Designing a minibinder against a Lactococcus THIF-type domain

A tyrosine in a surface loop is the landmark of this site, and the starting binder surrounds it with side chains from each of its three helices. The target is a THIF-type NAD/FAD binding fold domain-containing protein from Lactococcus, and the binder is 63 residues long. All structures and binding effects described here are computed, not measured.

Target sequence: MLWGKSLEEISKIKVMIWGCGTVGMAIVDNLAKMGVKNFLLIDSDIVEEKNIIAQSIYQKEDIGLKKVRVIKNYVEMLNIGEFNIEISDNFIKNEKEFKDNYQYYRSDFMVDCADAKNEELDIQFIKFAQQYDGVYLSTGYADDNDYIFKVSNDFDKFENFMRSNWGSSKKKYQLSSNRGVVIDSQLLGSLSARSIINHILGLDKEDRMLEINLLNLTMRNIPIE

Starting binder: MTKEERNARVLEFLRRDVEQSGGDPELVELWAAIATALANPEASDDEIIALVRAFRRRLNEVR

Backbone model:
């Protein structure tokens, strides 16, 4: 039941990935192997030497190439079916540029793995998911805990939550590349992909925040109500 | 990066939904309406967004 009917449902889902660093790439890898065929990959960066040991796809020969190009080629070379992968390497610095480039790209999932360099852009990404009744997922490393947020029901409550509790000037949920090691990125990638697959299959459509401490191996599931 | 390039990429991105639906006639019509609106310099952002929302609703009905 779970897998037979699910492969057709999964293959029709469109996933937009903003940020193709260590966690974002792990999500793409897991989703592709779970049967997701349709991606929009957004990242303006090139592969750097520091990226090599923090994940399992980029190789030394990829240094200097655009991350989105490398990931697209990797997924296509898996030869596990026909993929529809659009890539965008535009650098987007504000709300207007985001809207000019992406506001009509209806996606089922909007996955935010970008550095938290511009809070206004993060809010725009949430609103973009809301605009087309999509699912917003955000994941990354924080100084105290790692996190996975998934929202599809009450975007206004989530926005208020982020502004009041974790989106303040203290930047509790600021993504930090200082902690990007391969085992953390693979764990977050797997958990994020599982959360997405569970949502597609109707196994968990609740708005949730998962906080994860990887040092003592504890997790808290905090519903966003 | 040009408006024409963005429009073409958006239309191709949405066309894949039409294909995966088996060519649903209402999705085909909505896709064409979006193409017309994107090409019209007088079409507002809100008009285009409303068409994409209608496209999304129809897609949910046929999935």
């Amino acid at each position: 039941m779970l897998w037979g009917k699910s492969l057709e449902e999964i293959s029709k889902i469109k996933v937009m990935i903003w940020g193709c660093g260590t966690v974002g790439m792990a999500i793409v890898d897991n989703l592709a192997k779970m049967g997701v065929k349709n991606f929009l990959l957004i990242d303006s960066d090139i592969v750097e030497e520091k990226n090599i040991i923090a994940q399992s796809i980029y190789q030394k020969e990829d240094i200097g190439l655009k991350k989105v190009r490398v990931i697209k080629n990797y997924v296509e070379m898996l030869n596990i079916g026909e993929f529809n992968i659009e890539i965008s390497d535009n650098f987007i610095k504000n709300e207007k540029e985001f809207k000019d480039n992406y506001q009509y790209y209806r996606s089922d999932f909007m996955v935010d793995c970008a550095d938290a360099k511009n809070e206004e852009l993060d809010i725009q990404f949430i609103k973009f998911a809301q605009q087309y009744d999509g699912v917003y997922l955000s994941t990354g490393y924080a100084d105290d805990n790692d996190y996975i947020f998934k929202v599809s029901n009450d975007f206004d409550k989530f926005e208020n939550f982020m502004r009041s509790n974790w989106g303040s000037s203290k930047k509790k949920y600021q993504l930090s590349s200082n902690r990007g090691v391969v085992i953390d990125s693979q764990l977050l990638g797997s958990l994020s992909a599982r959360s997405i697959i569970n949502h597609i299959l109707g196994l968990d459509k609740e708005d949730r925040m998962l906080e994860i401490n990887l040092l003592n191996l504890t997790m808290r599931n905090i519903p966003i109500e | 990066m040009t408006k024409e390039e963005r429009n073409a990429r958006v239309l191709e991105f949405l066309r894949r939904d039409v294909e995966q639906s088996g060519g649903d006639p209402e999705l085909v019509e909505l896709w064409a309406a979006i193409a017309t609106a994107l090409a019209n310099p007088e079409a507002s952002d809100d008009e285009i967004i409303a068409l994409v929302r209608a496209f999304r609703r129809r897609l949910n009905e046929v999935r």

That tyrosine is the target's Y104, followed in the loop by Y105 and R106. The binder's first helix reaches from this loop to the target strands bearing K14 and E86, while its third helix lies against the target's Q131 and Y132. Each variant is built on the best design so far, called the reference, and compared with it. Replacements are always in the binder.

Carrying R to K at position 9 and R to E at position 53, the binder forms a predicted interaction far weaker than that of the reference. In the reference, R9 in the first helix makes a salt bridge with the target's E86 and a hydrogen bond to its I87 backbone. R53 in the third helix bonds to the target's Q131 backbone and rests against Y132. Lysine has fewer hydrogen-bond donors than arginine, and glutamate reverses the charge, but the variant cannot be placed reliably and neither replacement can be singled out.

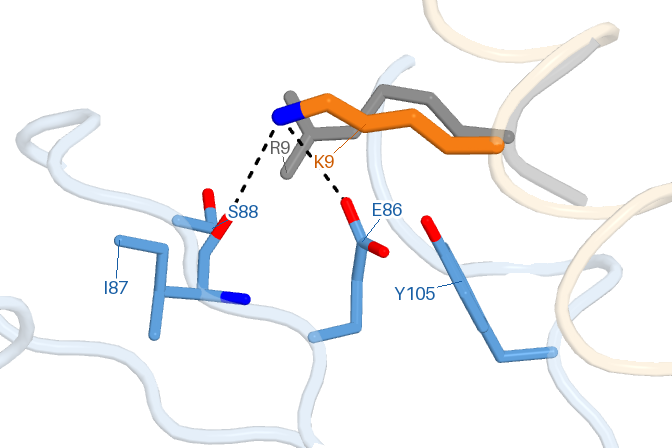
R to K at position 9 near target E86, I87 and Y105, with the old side chain gray, the new one orange and target residues blue. Only one of the repeated predictions is pictured each time, with dashes for its possible hydrogen bonds; only those that persist from model to model count as bonds in the text.

The variant with R to Y at position 9 and Q to R at position 20 is predicted to engage the target much less strongly than the reference does. Tyrosine cannot form the salt bridge of R9, and arginine is longer than Q20, which hydrogen-bonds to the target's N38 and S11 backbone. Again no dependable binding arrangement emerges, so the cause stays uncertain.

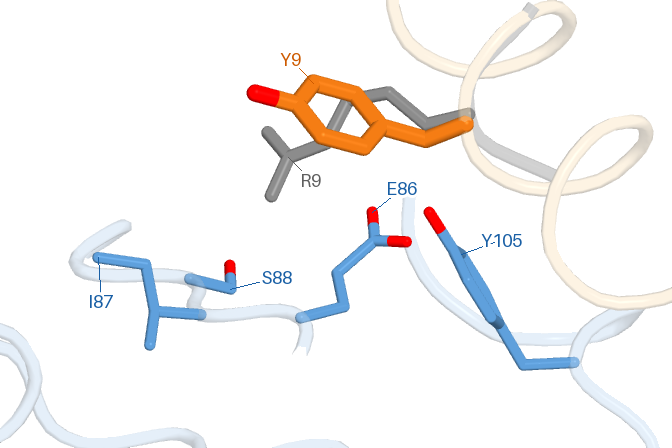
R to Y at position 9 near target E86, I87 and Y105, with the variant laid onto the earlier design's pose.

With R to G at position 15 and T to A at position 36, the binder is improved in predicted binding, and both replacements are carried forward. Neither position, in the first and second helix respectively, touches the target consistently before or after. Elsewhere, binder Q20 comes to lie against the target's K12. A subtle adjustment of the helices is possible, but the contacts do not explain the gain.

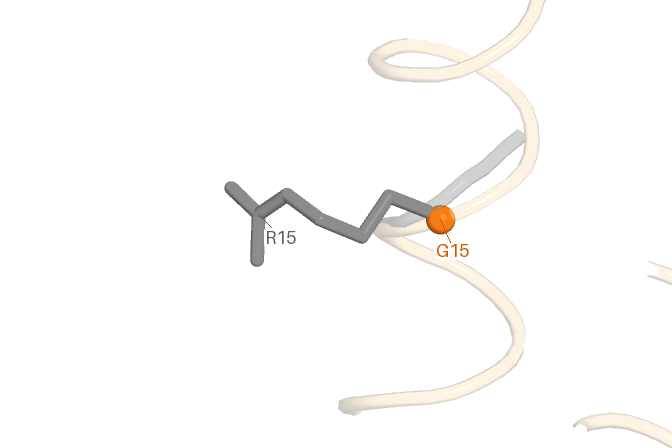
R to G at position 15, with no target residue close enough to be drawn.

Carrying V to M at position 10 and R to E at position 63, the binder has a far weaker modelled interaction than the reference. V10 sits against the target's Y104 and Y105, where a longer methionine might not fit. The terminal R63 forms a salt bridge with the target's D108, which glutamate would tend to repel. Either could be responsible, and the variant's position is too uncertain to tell.

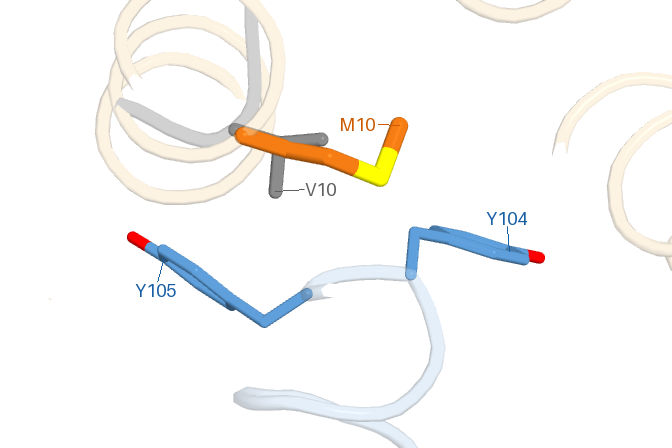
V to M at position 10 near target Y104 and Y105, with the variant laid onto the earlier design's pose.

The variant with R to M at position 56 is expected to engage the target much less strongly than the reference. In the third helix, R56 lies along the target's R106 and hydrogen-bonds to its Y132 backbone. Methionine touches R106, Y132 and D133 but loses that bond. Binder R53 gains a salt bridge with the target's D133, yet the result suggests that this position needs a polar group to satisfy the backbone.

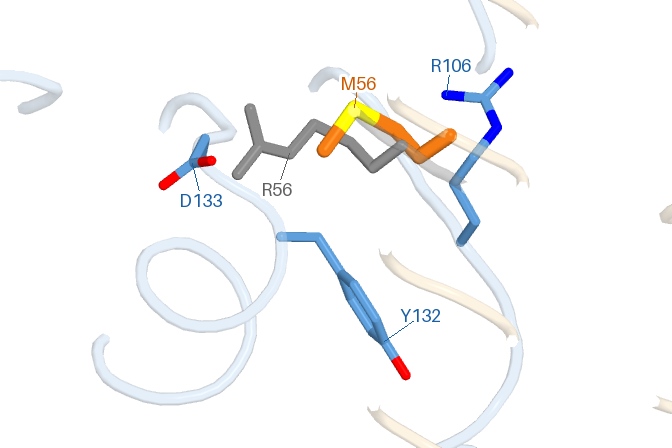
R to M at position 56 beside target R106, Y132 and D133.

With F to W at position 13, the binder is improved in computed binding and becomes the new reference. F13, in the first helix, nestles among the target's K14, L40 and Y105, and its backbone hydrogen-bonds to K14. Tryptophan keeps all of this, reaches the target's F39 and adds a hydrogen bond to the R106 backbone. Its larger ring and its ring NH, a donor that phenylalanine lacks, probably both suit this spot.

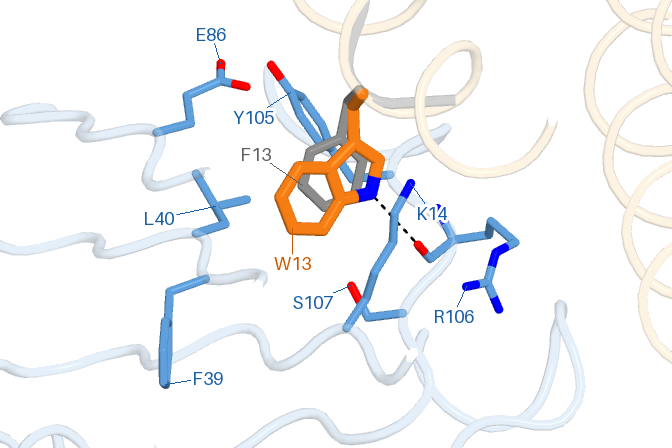
F to W at position 13 among target K14, F39, L40, Y105 and R106.

Carrying L to F at position 38 and R to S at position 56, the binder forms a predicted interaction stronger than that of the reference, and both replacements are kept. F38 in the second helix contacts the target's Y104, as leucine did. S56 gives up a salt bridge with the target's D108, but retains the Y132 backbone bond and hydrogen-bonds to R106, where arginine had placed a like charge. Binder N60 also bonds to R106, while binder D17 loses its salt bridge to it. Relief of repulsion is a plausible explanation, although the two replacements share the credit.

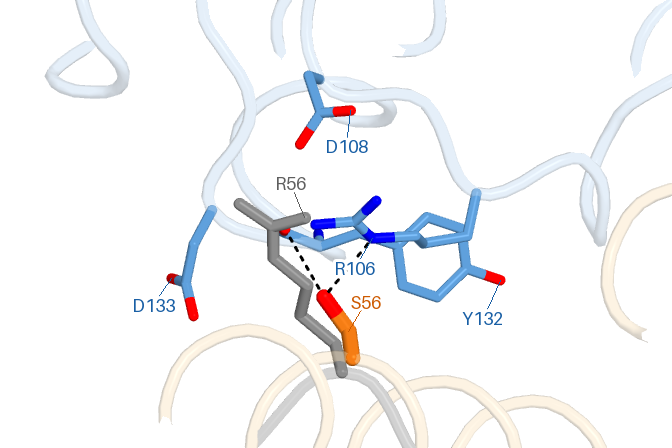
R to S at position 56 beside target R106, D108 and Y132.

The variant with L to V at position 59 is predicted to engage the target about as strongly as the reference, which stays in place. Late in the third helix, leucine only grazes the target's R106. Valine settles against it, and binder D17 regains its salt bridge to R106, but these additions bring no evident benefit.

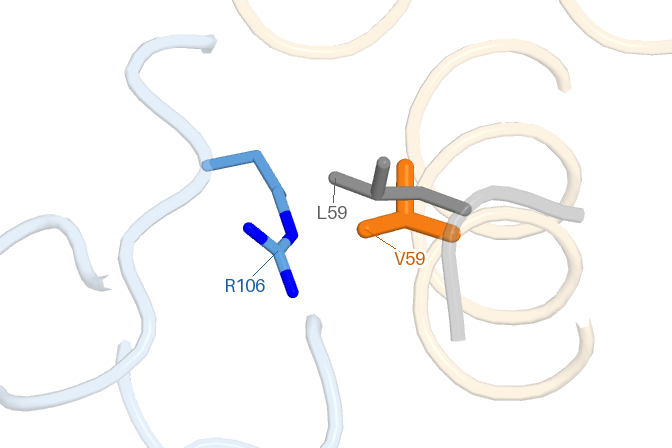
L to V at position 59 beside target R106.

With D to T at position 45, the binder is essentially unchanged in predicted binding, and the replacement is not kept. D45, early in the third helix, hydrogen-bonds to the target's Y104, whereas threonine merely brushes Q103 and Y104. That bond appears dispensable, perhaps because water can take its place.

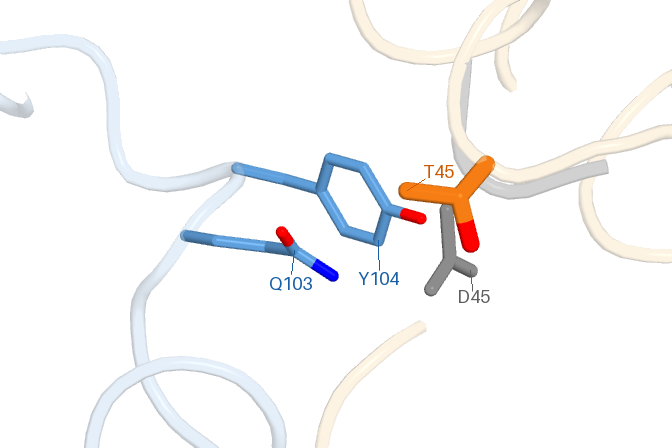
D to T at position 45 near target Q103 and Y104.

Carrying D to H at position 17, the binder forms a far weaker computed interaction than the reference. D17 in the first helix lies against the target's K14 and makes a salt bridge with it, while histidine holds no lasting contact. The bond from the binder's W13 backbone to K14 also disappears, as does the salt bridge from binder R9 to target E86. Losing touch with K14 may therefore loosen much of this helix.

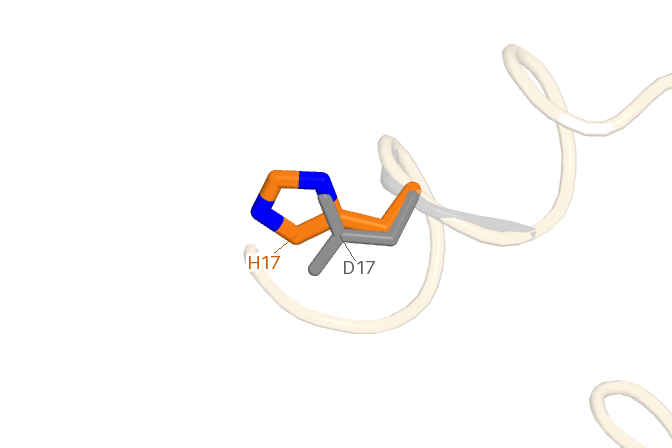
D to H at position 17, with the old binder laid onto the new pose and no target residue close enough to be drawn.

The variant with R to A at position 16 is expected to engage the target about as strongly as the reference, and is set aside. R16 in the first helix leans on the target's N84, and alanine only skims K14 and N84. Since removing most of the side chain costs nothing apparent, this contact seems peripheral.

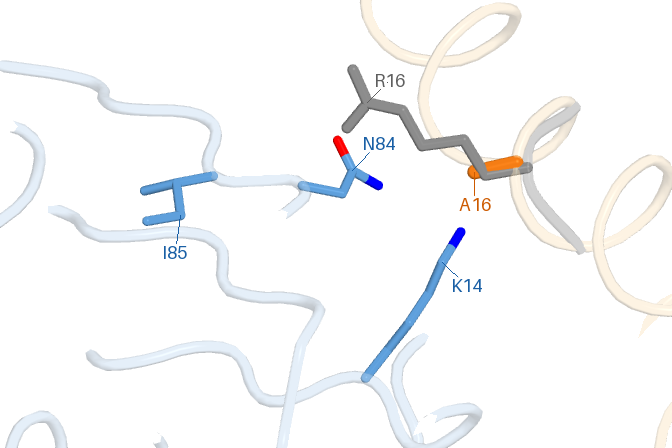
R to A at position 16 near target K14 and N84.

With M to F at position 1 and L to W at position 14, the binder is severely impaired in predicted binding. At the binder's amino terminus, F1 preserves methionine's contacts with the target's N101 and adds S88. W14 presses on the target's Y104, which leucine hardly reached, while binder V52 loses contact with that ring. Tryptophan may be crowding the space around Y104, though its effect is not isolated.

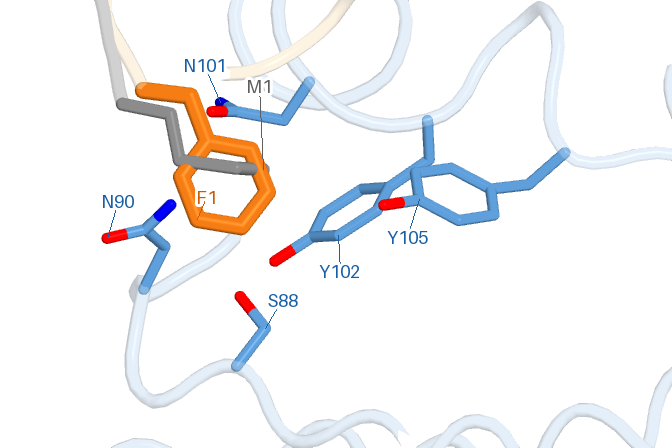
M to F at position 1 near target S88, N101 and Y105.

Carrying D to V at position 45 and R to Q at position 53, the binder has a modelled interaction far weaker than that of the reference. It also docks differently. The hydrogen bonds from these positions to the target's Y104 and Q131 are gone, with V45 now against the target's K60 and Q53 against its I63. These new contacts describe a relocated binder and say little about why it moved.

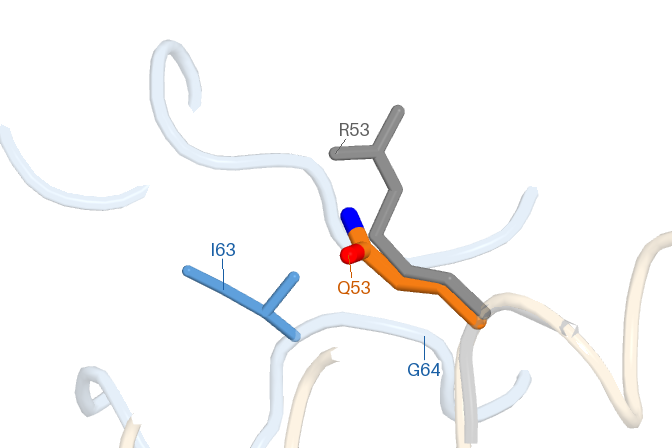
R to Q at position 53 near target I63 and G64, with the old binder laid onto the new pose.

The variant with S to Y at position 56 and R to W at position 63 is predicted to engage the target much less strongly than the reference. Y56 still touches the target's R106 but loses serine's hydrogen bonds to R106 and the Y132 backbone. W63 exchanges the salt bridge with the target's D108 for contact with K12. As with methionine at 56, a poor result accompanies loss of the Y132 bond, though position 63 may contribute.

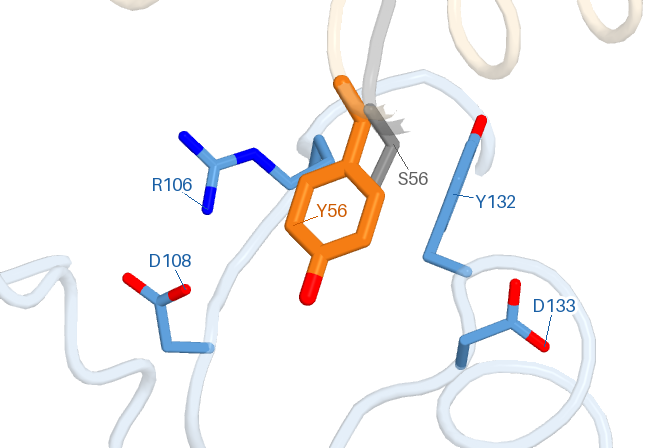
S to Y at position 56 beside target R106, D108 and Y132.

With D to W at position 17 and I to R at position 49, the binder is about unchanged in computed binding, so the reference stands. W17 lacks the salt bridge, but lies against the target's K14 and R106 and bonds to its K12 backbone. R49, in the third helix, keeps isoleucine's contacts with the target's Y104 and Q131 and adds a hydrogen bond to Q103. Set beside the histidine result, this suggests that staying in contact with K14 matters more than charge, unless R49 is masking a loss.

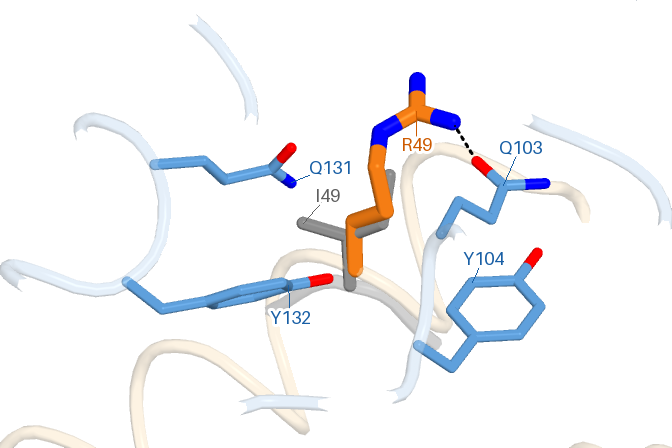
I to R at position 49 among target Q103, Y104 and Q131.

Carrying R to E at position 9 and I to F at position 49, the binder forms a predicted interaction that roughly matches that of the reference, and neither replacement is kept. E9 leaves the target's E86 and I87 and hydrogen-bonds to Y105 instead. F49 extends isoleucine's contacts to the target's Y132. The E86 salt bridge is thus replaceable in this combination, so the earlier poor results involving position 9 cannot simply be assigned to its loss.

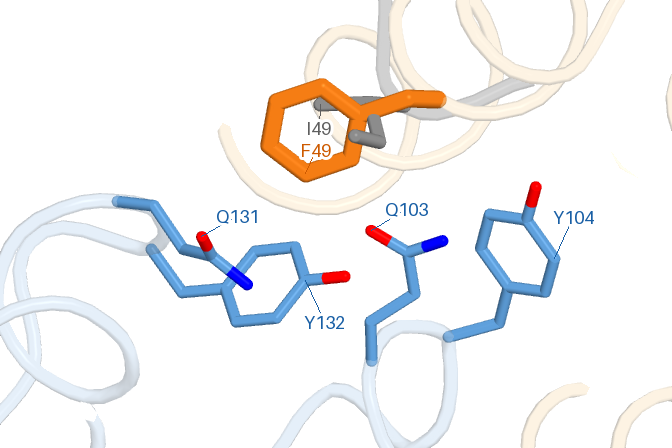
I to F at position 49 among target Y104, Q131 and Y132.

The variant with R to Q at position 53 alone is expected to engage the target about as strongly as the reference, which is retained. Glutamine preserves the hydrogen bond to the target's Q131 backbone and the contact with Y132, so positive charge seems unnecessary here. The earlier relocation therefore points to valine at 45, by itself or together with Q53.

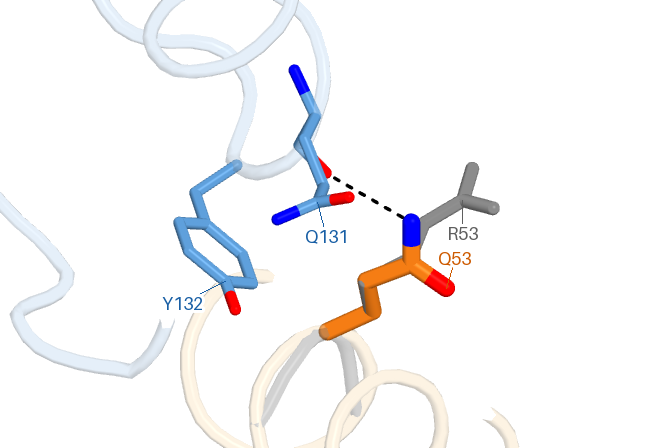
R to Q at position 53 beside target Q131 and Y132.

With F to V at position 38 and V to I at position 52, the binder is much the same in predicted binding, and the reference stays. V38 still touches the target's Y104, and I52 in the third helix meets Y104, R106 and Y132 as valine did. Binder D45 gains a hydrogen bond to the target's Q103. An aromatic ring at 38 appears optional, at least with isoleucine at 52.

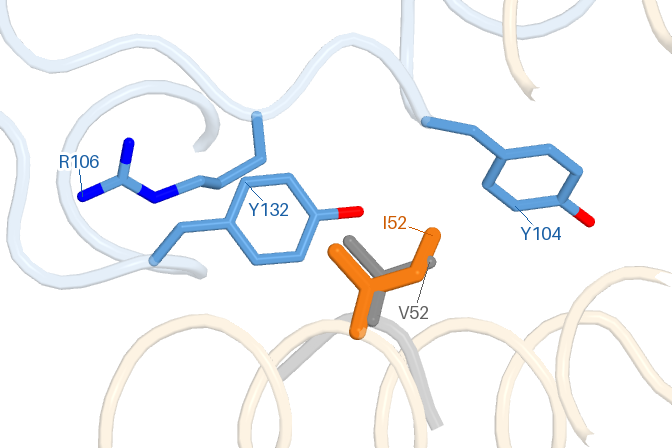
V to I at position 52 among target Y104, R106 and Y132.

The best design overall carries F to W at position 13, R to G at position 15, T to A at position 36, L to F at position 38 and R to S at position 56. It is predicted to bind far better than the starting design, and its interface is modelled with confidence.

Final binder: MTKEERNARVLEWLGRDVEQSGGDPELVELWAAIAAAFANPEASDDEIIALVRAFSRRLNEVR

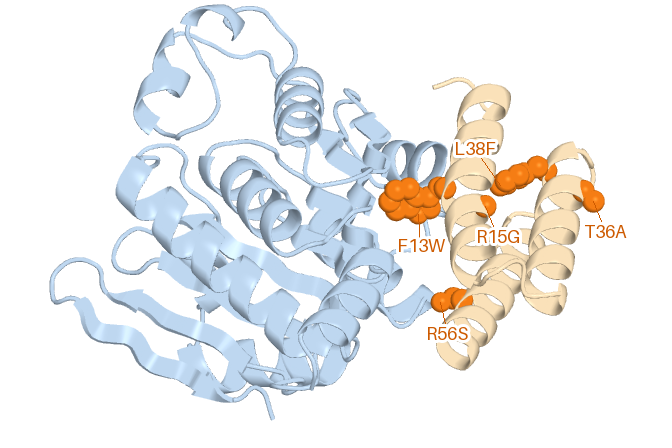
The whole final complex, with the target pale blue, the binder pale orange and the side chains that differ from the start as orange spheres.

The predictions favor a binder that surrounds the target's Y104 with nonpolar surface from positions 10, 38, 48, 49 and 52, with some freedom of size at 38, 49 and 52. They favor tryptophan at 13, the clearest single gain, reaching from the target's K14 and L40 to the R106 backbone. Position 17 does best with a side chain that stays against the target's K14, such as aspartate. Along the third helix, the preference is for a donor at 53, arginine or glutamine, facing the target's Q131 backbone, and a polar residue at 56 that bonds to its Y132 backbone, with serine in the best design. Arginine at 63, paired with the target's D108, is prudent to keep, although it was never changed alone.

Positions 16 and 59 appear more forgiving, and 45 accepts threonine. The clearest things to avoid are histidine at 17 and methionine at 56. Tryptophan at 14, valine at 45 and tyrosine at 56 also deserve caution, with less certainty, because each fared poorly in the predictions only alongside another replacement.